The target was a TonB-dependent receptor from Tenacibaculum, possibly a single domain of it.

Target sequence (residues cited without a prefix): MFKKTPFFFLMIFSVALSAQISLKGKVYDEYLDPLPNVSIKSLQSTAATTSTSAGDFTLIIARKLPCIIQVSATGHKKEVIQIKSLDQELNIVLKELK

Starting antibody Fv (heavy chain H: and light chain L:, each numbered sequentially): VH: QVQLQESGPGLVKPSETLSLTCTVSGWSISLGDWHWVRQAPGKGLEWLGVIEEDGDTNYNTPFTSRLTISVDTSKNQFSLKLSSVTAADTAVYYCARSFSGFIPHWGQGTLVTVSS VL: EIVLTQSPDFQSVTPKEKVTITCRASQSVSDDLHWYQQKPDQSPKLLIKEASTLKSGIPSRFSGSGSGTDFTLTINSLEAEDAATYYCQQEDNNRLTFGQGTKLEIK

Folding the sequences together gives this model.
């Protein structure tokens, strides 16, 4: 007597794959102009991206909050930011080096 | 392209309400603070007031009874209403964006003439 | 109420000369003082923020100095395109005030 056990090979994969989240935001200078080519990296993984010409970014990370990101651009002070929730898009302002 | 553009009637009759709109392009109106500044012909810059990111307003003292600044987030616009106008309210009106106390971005300005 | 008083109100200047414009605050504003240029029929343009920080893209002949109550804008070799009116501005609790302006004309 054998039982019908639906094989959910996807269930093992979907648990692992559903543990990803998307950090979205925009990077600006002190004048609130969008900054292109800003480096955004997780300090807790190898995840990294750069901002677009419009200053937009999307960083894909494992679903584990809080997370810590580093935001850096040539001629600007590096920012290290703790992200506790995904309720809204990130708005990041970088200050110039003096 | 990012910019601020004022629009509204160029001529307003005495005792009526001056109404202007600033359309914001290329930025979210939810970031930064939004000001109205005016300049009478041949005169200096006069700050009228601000609406902050959180919706709080602050008005220059002579205008507190007549001035309303509001935001429409869905249109990415903010507006000015100045009631009970006189010829002294004839000016070029600028919308402007500030951050950290300075104004890096100004609209082109629109002349409003108060005349009967 | 913080009042900003500029000096002079008007100056006729020769190209390549050094020009100095002052702004005096009625009480200390620390370094929260900013400078704008306005050419005829144009909007104001930010030159200097926070007393001395030159905005990116502004020519290096412009500089600012001072803190507290006494501030100076300097143009180190005047060019014809610098003919304009210059304003200082301060901020206190998101309330702004402007100086009365200094008009520069070319001789």
């Amino acid at each position: 007597m054998f039982k019908k056990t639906p094989f959910f090979f996807l269930m093992i994969f979907s648990v692992a794959l559903s543990a990803q989240i998307s950090l979205k935001g925009k990077v600006y200078d002190e004048y609130l102009d969008p900054l292109p080519n800003v480096s955004i990296k997780s300090l807790q993984s190898t995840a990294a991206t750069t901002s677009t010409s419009a200053g937009d970014f999307t960083l894909i990370i494992a679903r584990k909050l809080p997370c810590i990101i580093q935001v850096s651009a040539t001629g600007h002070k590096k920012e290290v930011i703790q992200i506790k929730s995904l309720d809204q898009e990130l708005n990041i302002v970088l200050k110039e080096l003096k | 392209q990012v910019q601020l553009q004022e629009s509204g009637p160029g001529l307003v009759k005495p005792s009526e309400t001056l109404s202007l709109t600033c359309t914001v392009s290329g930025w979210s109106i939810s970031l930064g603070d939004w000001h109205w500044v005016r300049q009478a012909p041949g005169k200096g810059l006069e700050w009228l007031g601000v609406i902050e990111e959180d919706g709080d307003t602050n008005y220059n003292t002579p205008f507190t009874s007549r001035l309303t600044i509001s935001v429409d987030t869905s249109k990415n616009q903010f507006s000015l209403k100045l009631s009970s106008v006189t010829a002294a309210d004839t000016a070029v009106y600028y919308c402007a964006r500030s951050f950290s106390g300075f104004i890096p971005h100004w609209g082109q300005g629109t002349l409003v003439t108060v005349s009967s | 109420e913080i009042v900003l008083t500029q000096s002079p109100d008007f100056q006729s200047v020769t190209p390549k000369e050094k020009v100095t414009i002052t702004c005096r605050a009625s009480q200390s504003v620390s370094d929260d003082l900013h400078w704008y240029q306005q050419k005829p029929d144009q909007s104001p343009k930010l030159l200097i923020k926070e007393a001395s920080t030159l905005k990116s893209g502004i020519p290096s002949r412009f500089s600012g100095s001072g803190s507290g109550t006494d501030f100076t804008l300097t143009i180190n070799s005047l060019e014809a395109e610098d003919a304009a009116t210059y304003y200082c501005q301060q901020e206190d609790n998101n309330r702004l005030t402007f100086g009365q302006g200094t008009k520069l004309e070319i001789k």

All structures and effects on binding were computed with a predictive model, and none was measured.

## Step 1: Heavy chain 105

H:H105->L, in CDR-H3, scored about level with the starting design, which remained the running best. The histidine had hydrogen-bonded to D33 and the backbone of Y31, whereas leucine only grazed L32. The pose shifted, trading some packing contacts for others, including H:V2 against L32, which may have offset the lost bonds.

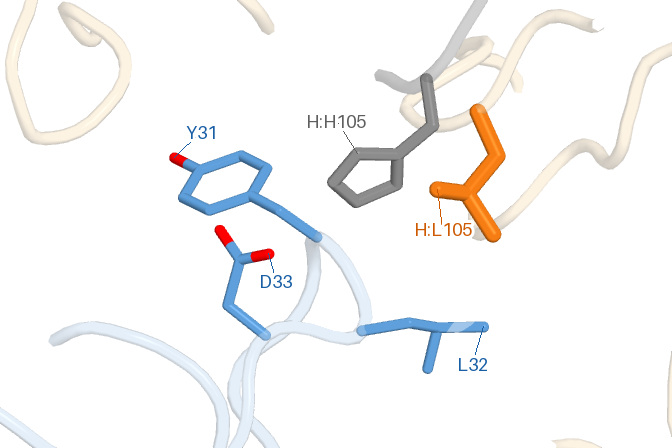
H:H105->L is shown with the old side chain in gray, the new one in orange, and target residues Y31, L32 and D33 in blue. Only one of the repeated predictions is pictured each time, with dashes for its possible hydrogen bonds; the text goes by what most predictions agree on, which may be fewer bonds.

## Step 2: Light chain 49

The framework substitution L:K49->I was predicted to weaken binding greatly and was dropped. Lysine had packed against E30 and Y31 and formed a salt bridge with E30. The variant could not be placed reliably on the target, suggesting that a branched hydrocarbon was a poor replacement for a long, positive side chain beside this acidic loop.

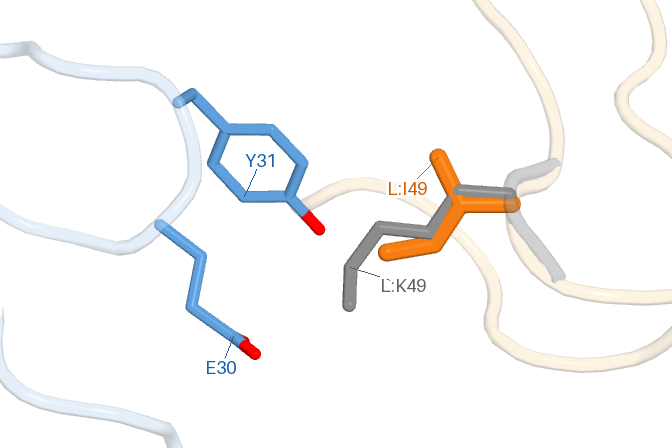
L:K49->I is overlaid on the earlier pose beside target E30 and Y31.

## Step 3: Heavy chain 104 and light chain 53

H:P104->T/L:T53->S scored far above the running best and replaced it. Threonine in CDR-H3 lay against Y31 as proline had, and serine in CDR-L2 stayed in marginal contact with K98.

The larger changes came with a shift in pose. H:R97 gained a hydrogen bond to the E30 backbone, and H:F99 left L32 for E30 and K95, while H:H105 lost its bond to D33 and L:K49 its packing on Y31. Removing the rigid proline may have let CDR-H3 settle differently, although neither substitution was tested alone.

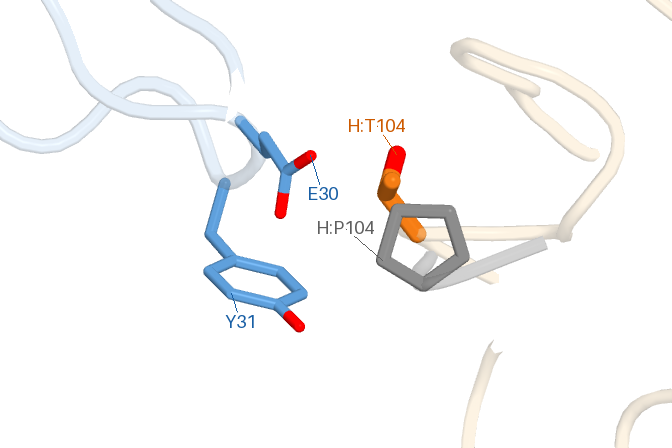
H:P104->T is shown near target E30 and Y31, with the old binder overlaid on the new pose.

## Step 4: Heavy chain 99 and light chain 31

The predicted effect of H:F99->Y/L:D31->E was negative, and the pair was not kept. Glutamate in CDR-L1 preserved the salt bridge to K98. Tyrosine in CDR-H3 still packed against E30 and V93 but no longer against K95. Its added hydroxyl may have fitted poorly, though the longer acid could also have contributed.

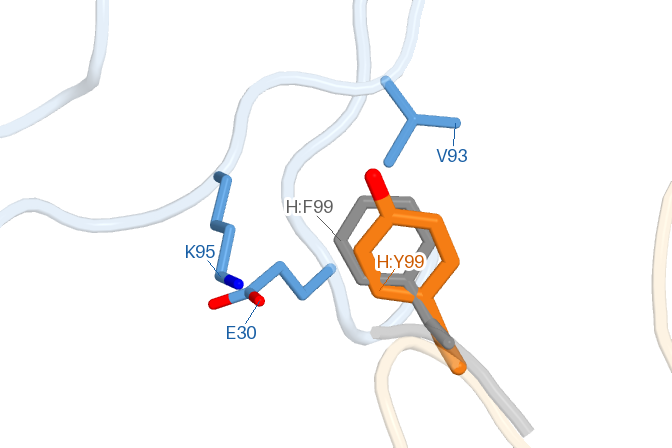
H:F99->Y is shown with target E30, V93 and K95.

## Step 5: Heavy chain 27 and light chain 53

H:W27->M/L:S53->R was predicted to bind more weakly and was set aside. In CDR-H1, tryptophan had covered Y28 and L32, while methionine reached only L32. Arginine went well beyond serine's slight contact, forming a salt bridge with E96, hydrogen-bonding to the L97 backbone and packing against K98. Either the lost aromatic surface outweighed these additions, or confining a flexible arginine carried its own cost.

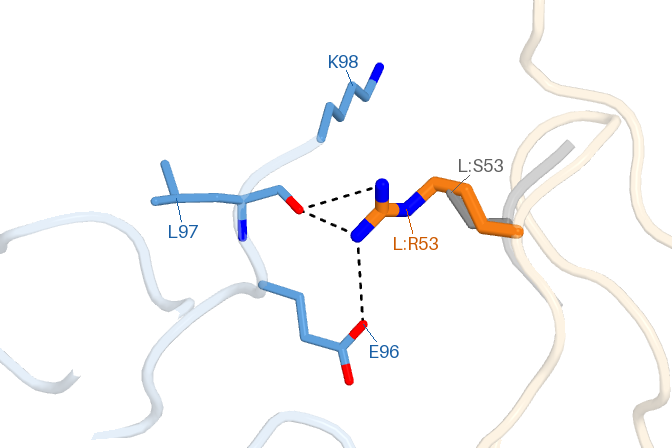
L:S53->R is shown with target E96, L97 and K98.

## Step 6: Heavy chain 102 and light chain 31

H:F102->V/L:D31->M scored far below the running best. Valine in CDR-H3 retained the contact with Y31, but neutral methionine lost the salt bridge to K98 and found no stable partner. The pose also moved, separating H:F99 from V93 and K95, and H:L31 from N91. New contacts, including a salt bridge from L:K55 to D33, apparently did not compensate.

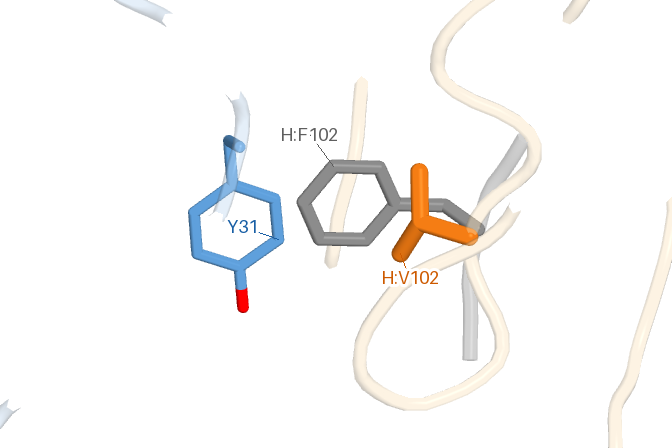
H:F102->V is shown beside target Y31, with the old binder overlaid on the new pose.

## Step 7: Light chain 50

L:E50->H, in CDR-L2, left predicted binding essentially unchanged and was not adopted. A salt bridge with K95 and a backbone hydrogen bond to K98 gave way to packing against K98, and H:S100 lost its hydrogen bond to K95. The even trade suggested that this position did not need a negative charge.

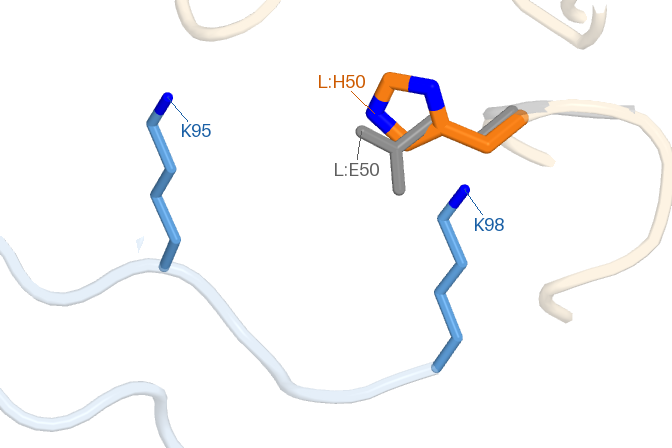
L:E50->H is shown with target K95 and K98.

## Step 8: Light chain 49

L:K49->R was expected to hurt binding, so lysine stayed. Arginine kept the salt bridges that lysine now made with E30 and E96, and added a hydrogen bond to the E96 backbone. However, it brought its positive charge close to K95, which lost its bond with H:S100. Repulsion and the bulkier guanidinium group plausibly explained why conserving charge was not enough.

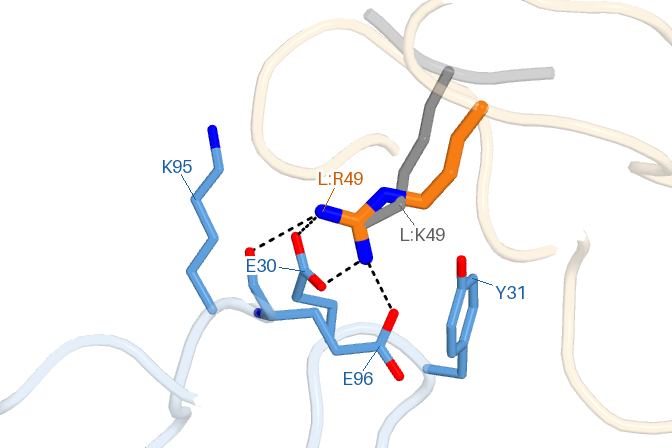
L:K49->R is shown among target E30, Y31, K95 and E96.

## Step 9: Light chain 53

L:S53->E scored below the running best. Glutamate packed against K98, which serine had only brushed, and L:E50 gained similar packing. These contacts did not explain the decline.

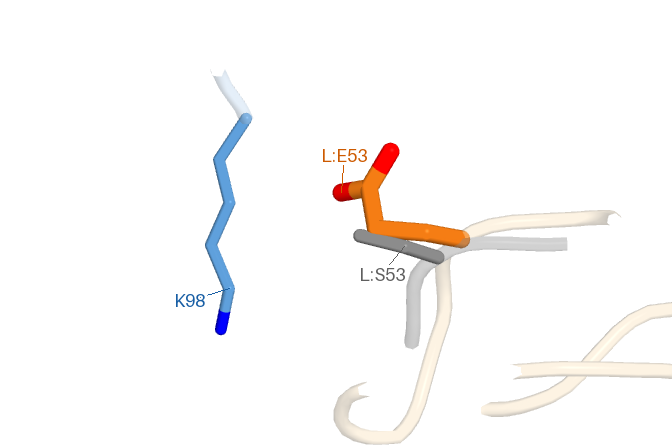
L:S53->E is shown beside target K98.

## Step 10: Light chain 31 and 49

For L:D31->W/L:K49->Y, the predicted effect was strongly negative, and both were discarded. The original residues had formed salt bridges, L:D31 with K98 and L:K49 with E30 and E96. No dependable pose emerged for the variant, probably because bulky, neutral rings could not replace those charge pairs.

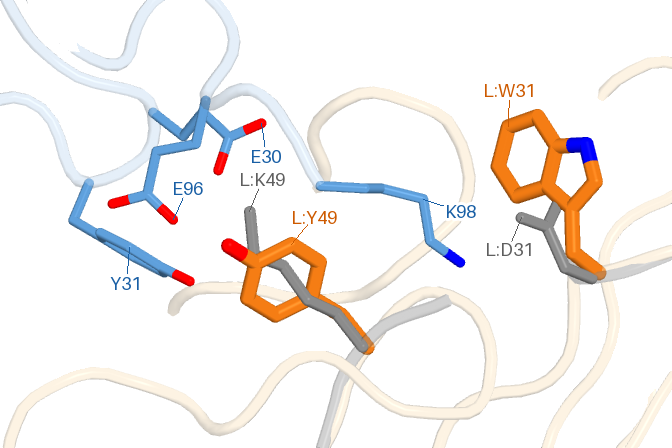
L:D31->W/L:K49->Y is overlaid on the earlier pose with target E30, Y31, E96 and K98.

## Step 11: Heavy chain 31 and light chain 50

H:L31->Q/L:E50->V was predicted to strengthen binding and became the running best. In CDR-H1, leucine's packing against N91 was replaced by a hydrogen bond from glutamine to that residue's backbone, a natural pairing for an amide beside a strand. Valine gave up glutamate's polar links to K95 and K98 and instead packed against K98, whose long side chain offers nonpolar surface. Either substitution, or both, could have produced the gain.

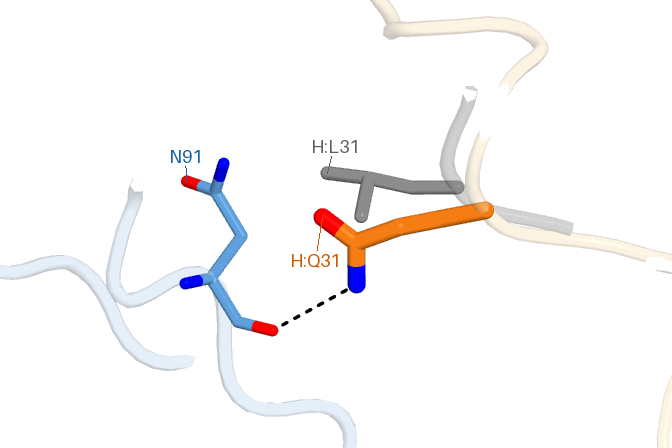
H:L31->Q is shown beside target N91.

## Step 12: Heavy chain 27 and 100

H:W27->G/H:S100->Y was predicted to bind much more weakly and was rejected. Tryptophan had by now spanned Y28, L32, N91 and V93, and the CDR-H3 serine had hydrogen-bonded to K95. The variant's placement was uncertain. Removing the broad indole ring was a likely cause, consistent with step 5, but crowding by tyrosine could not be excluded.

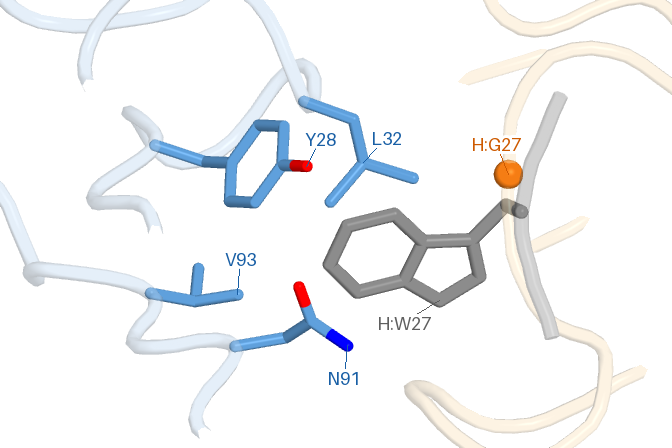
H:W27->G is overlaid on the earlier pose with target Y28, L32, N91 and V93.

## Step 13: Heavy chain 99 and light chain 49

H:F99->H/L:K49->V also scored far below the running best, and no reliable complex was obtained. A smaller, more polar ring replaced the phenylalanine that had rested on E30, V93 and K95, and valine removed the charge that paired with E30 and E96. Given step 2, losing the lysine may have been sufficient.

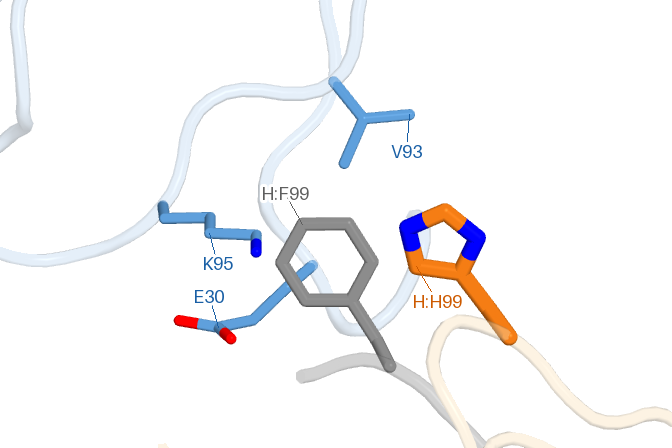
H:F99->H is shown with target E30, V93 and K95.

## Step 14: Heavy chain 100 and light chain 31

H:S100->G/L:D31->S was predicted to weaken binding and was not carried forward. The hydrogen bond from H:S100 to K95 and the salt bridge from L:D31 to K98 both disappeared, and neither smaller residue made a lasting contact. The hold on the target's lysine-rich end presumably loosened.

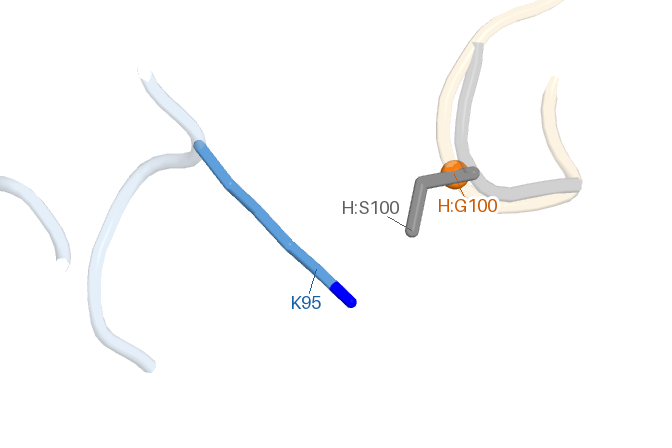
H:S100->G is shown beside target K95.

## Step 15: Heavy chain 102

H:F102->K was expected to help binding and gave a new running best. Phenylalanine had packed against E30 and Y31, whereas lysine formed a salt bridge with E30. L:K49 released E30, kept E96 and regained packing against Y31, while H:S100 lost its bond to K95. Giving each glutamate its own lysine may have been more favorable than sharing one.

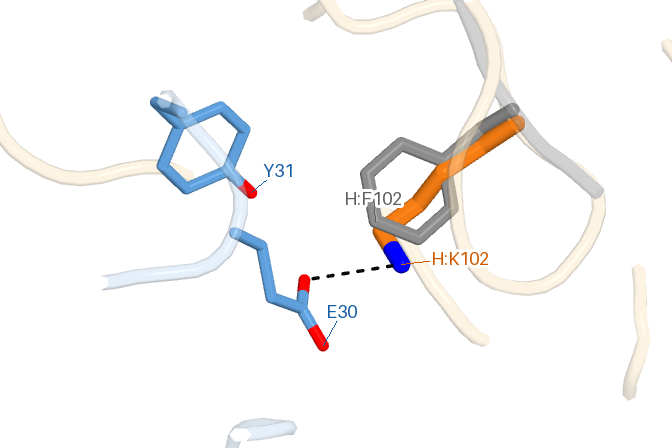
H:F102->K is shown with target E30 and Y31.

## Step 16: Heavy chain 104 and light chain 55

H:T104->P/L:K55->M had a large negative predicted effect and was dropped. The threonine and the CDR-L2 lysine had both lain against Y31, and the variant had no well-defined pose. The result agreed with step 3 in suggesting that proline constrained CDR-H3 unfavorably, although the methionine might also have been responsible.

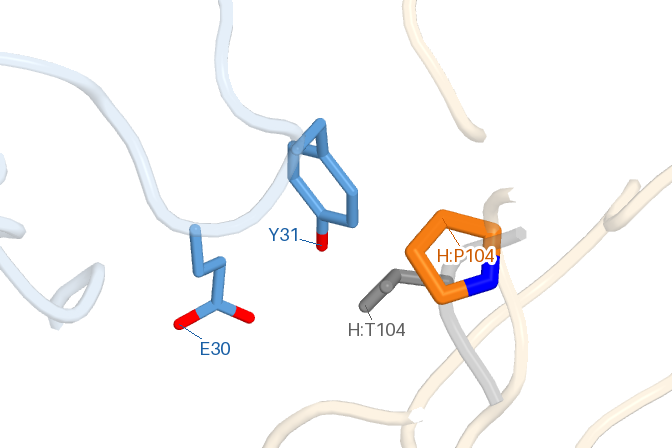
H:T104->P is shown with target E30 and Y31.

## Final design and target preferences

The best design overall came from step 15 and scored far above the start. It carried H:L31->Q/H:F102->K/H:P104->T/L:E50->V/L:T53->S.

Final sequence: VH: QVQLQESGPGLVKPSETLSLTCTVSGWSISQGDWHWVRQAPGKGLEWLGVIEEDGDTNYNTPFTSRLTISVDTSKNQFSLKLSSVTAADTAVYYCARSFSGKITHWGQGTLVTVSS VL: EIVLTQSPDFQSVTPKEKVTITCRASQSVSDDLHWYQQKPDQSPKLLIKVASSLKSGIPSRFSGSGSGTDFTLTINSLEAEDAATYYCQQEDNNRLTFGQGTKLEIK

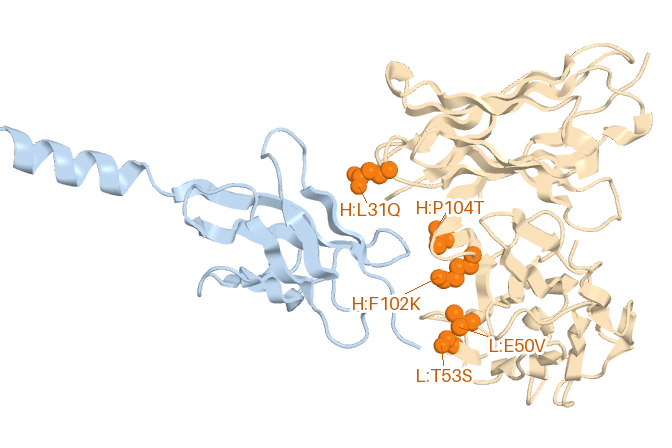
The final complex is shown with the target in pale blue, the binder in pale orange, and side chains that differ from the start as orange spheres.

The predictions favored broad packing around the target's Y31 and L32 loop and the strand residues Y28 and V93. Large aromatics supplied much of it, with H:W27 on Y28, L32 and V93, and H:F99 on E30, V93 and K95. H:T104, H:H105, L:L46, L:K49 and L:K55 surrounded Y31, while H:R97 and H:H105 hydrogen-bonded to the loop's backbone, although the histidine was replaceable in the starting design.

Around this core, the predictions favored matched charges: lysine at H:102 for E30, lysine at L:49 for E96, and aspartate at L:31 for K98. Single substitutions supported both lysines. Support for the aspartate, the two aromatics, glutamine at H:31 and valine at L:50 came only from paired substitutions.

The clearest change to avoid was replacing L:K49, even with arginine. Variants with a smaller residue at H:27, a more polar ring at H:99, a neutral residue at L:31, a long charged residue at L:53 or proline at H:104 also scored lower. Extra contacts alone did not ensure tighter predicted binding.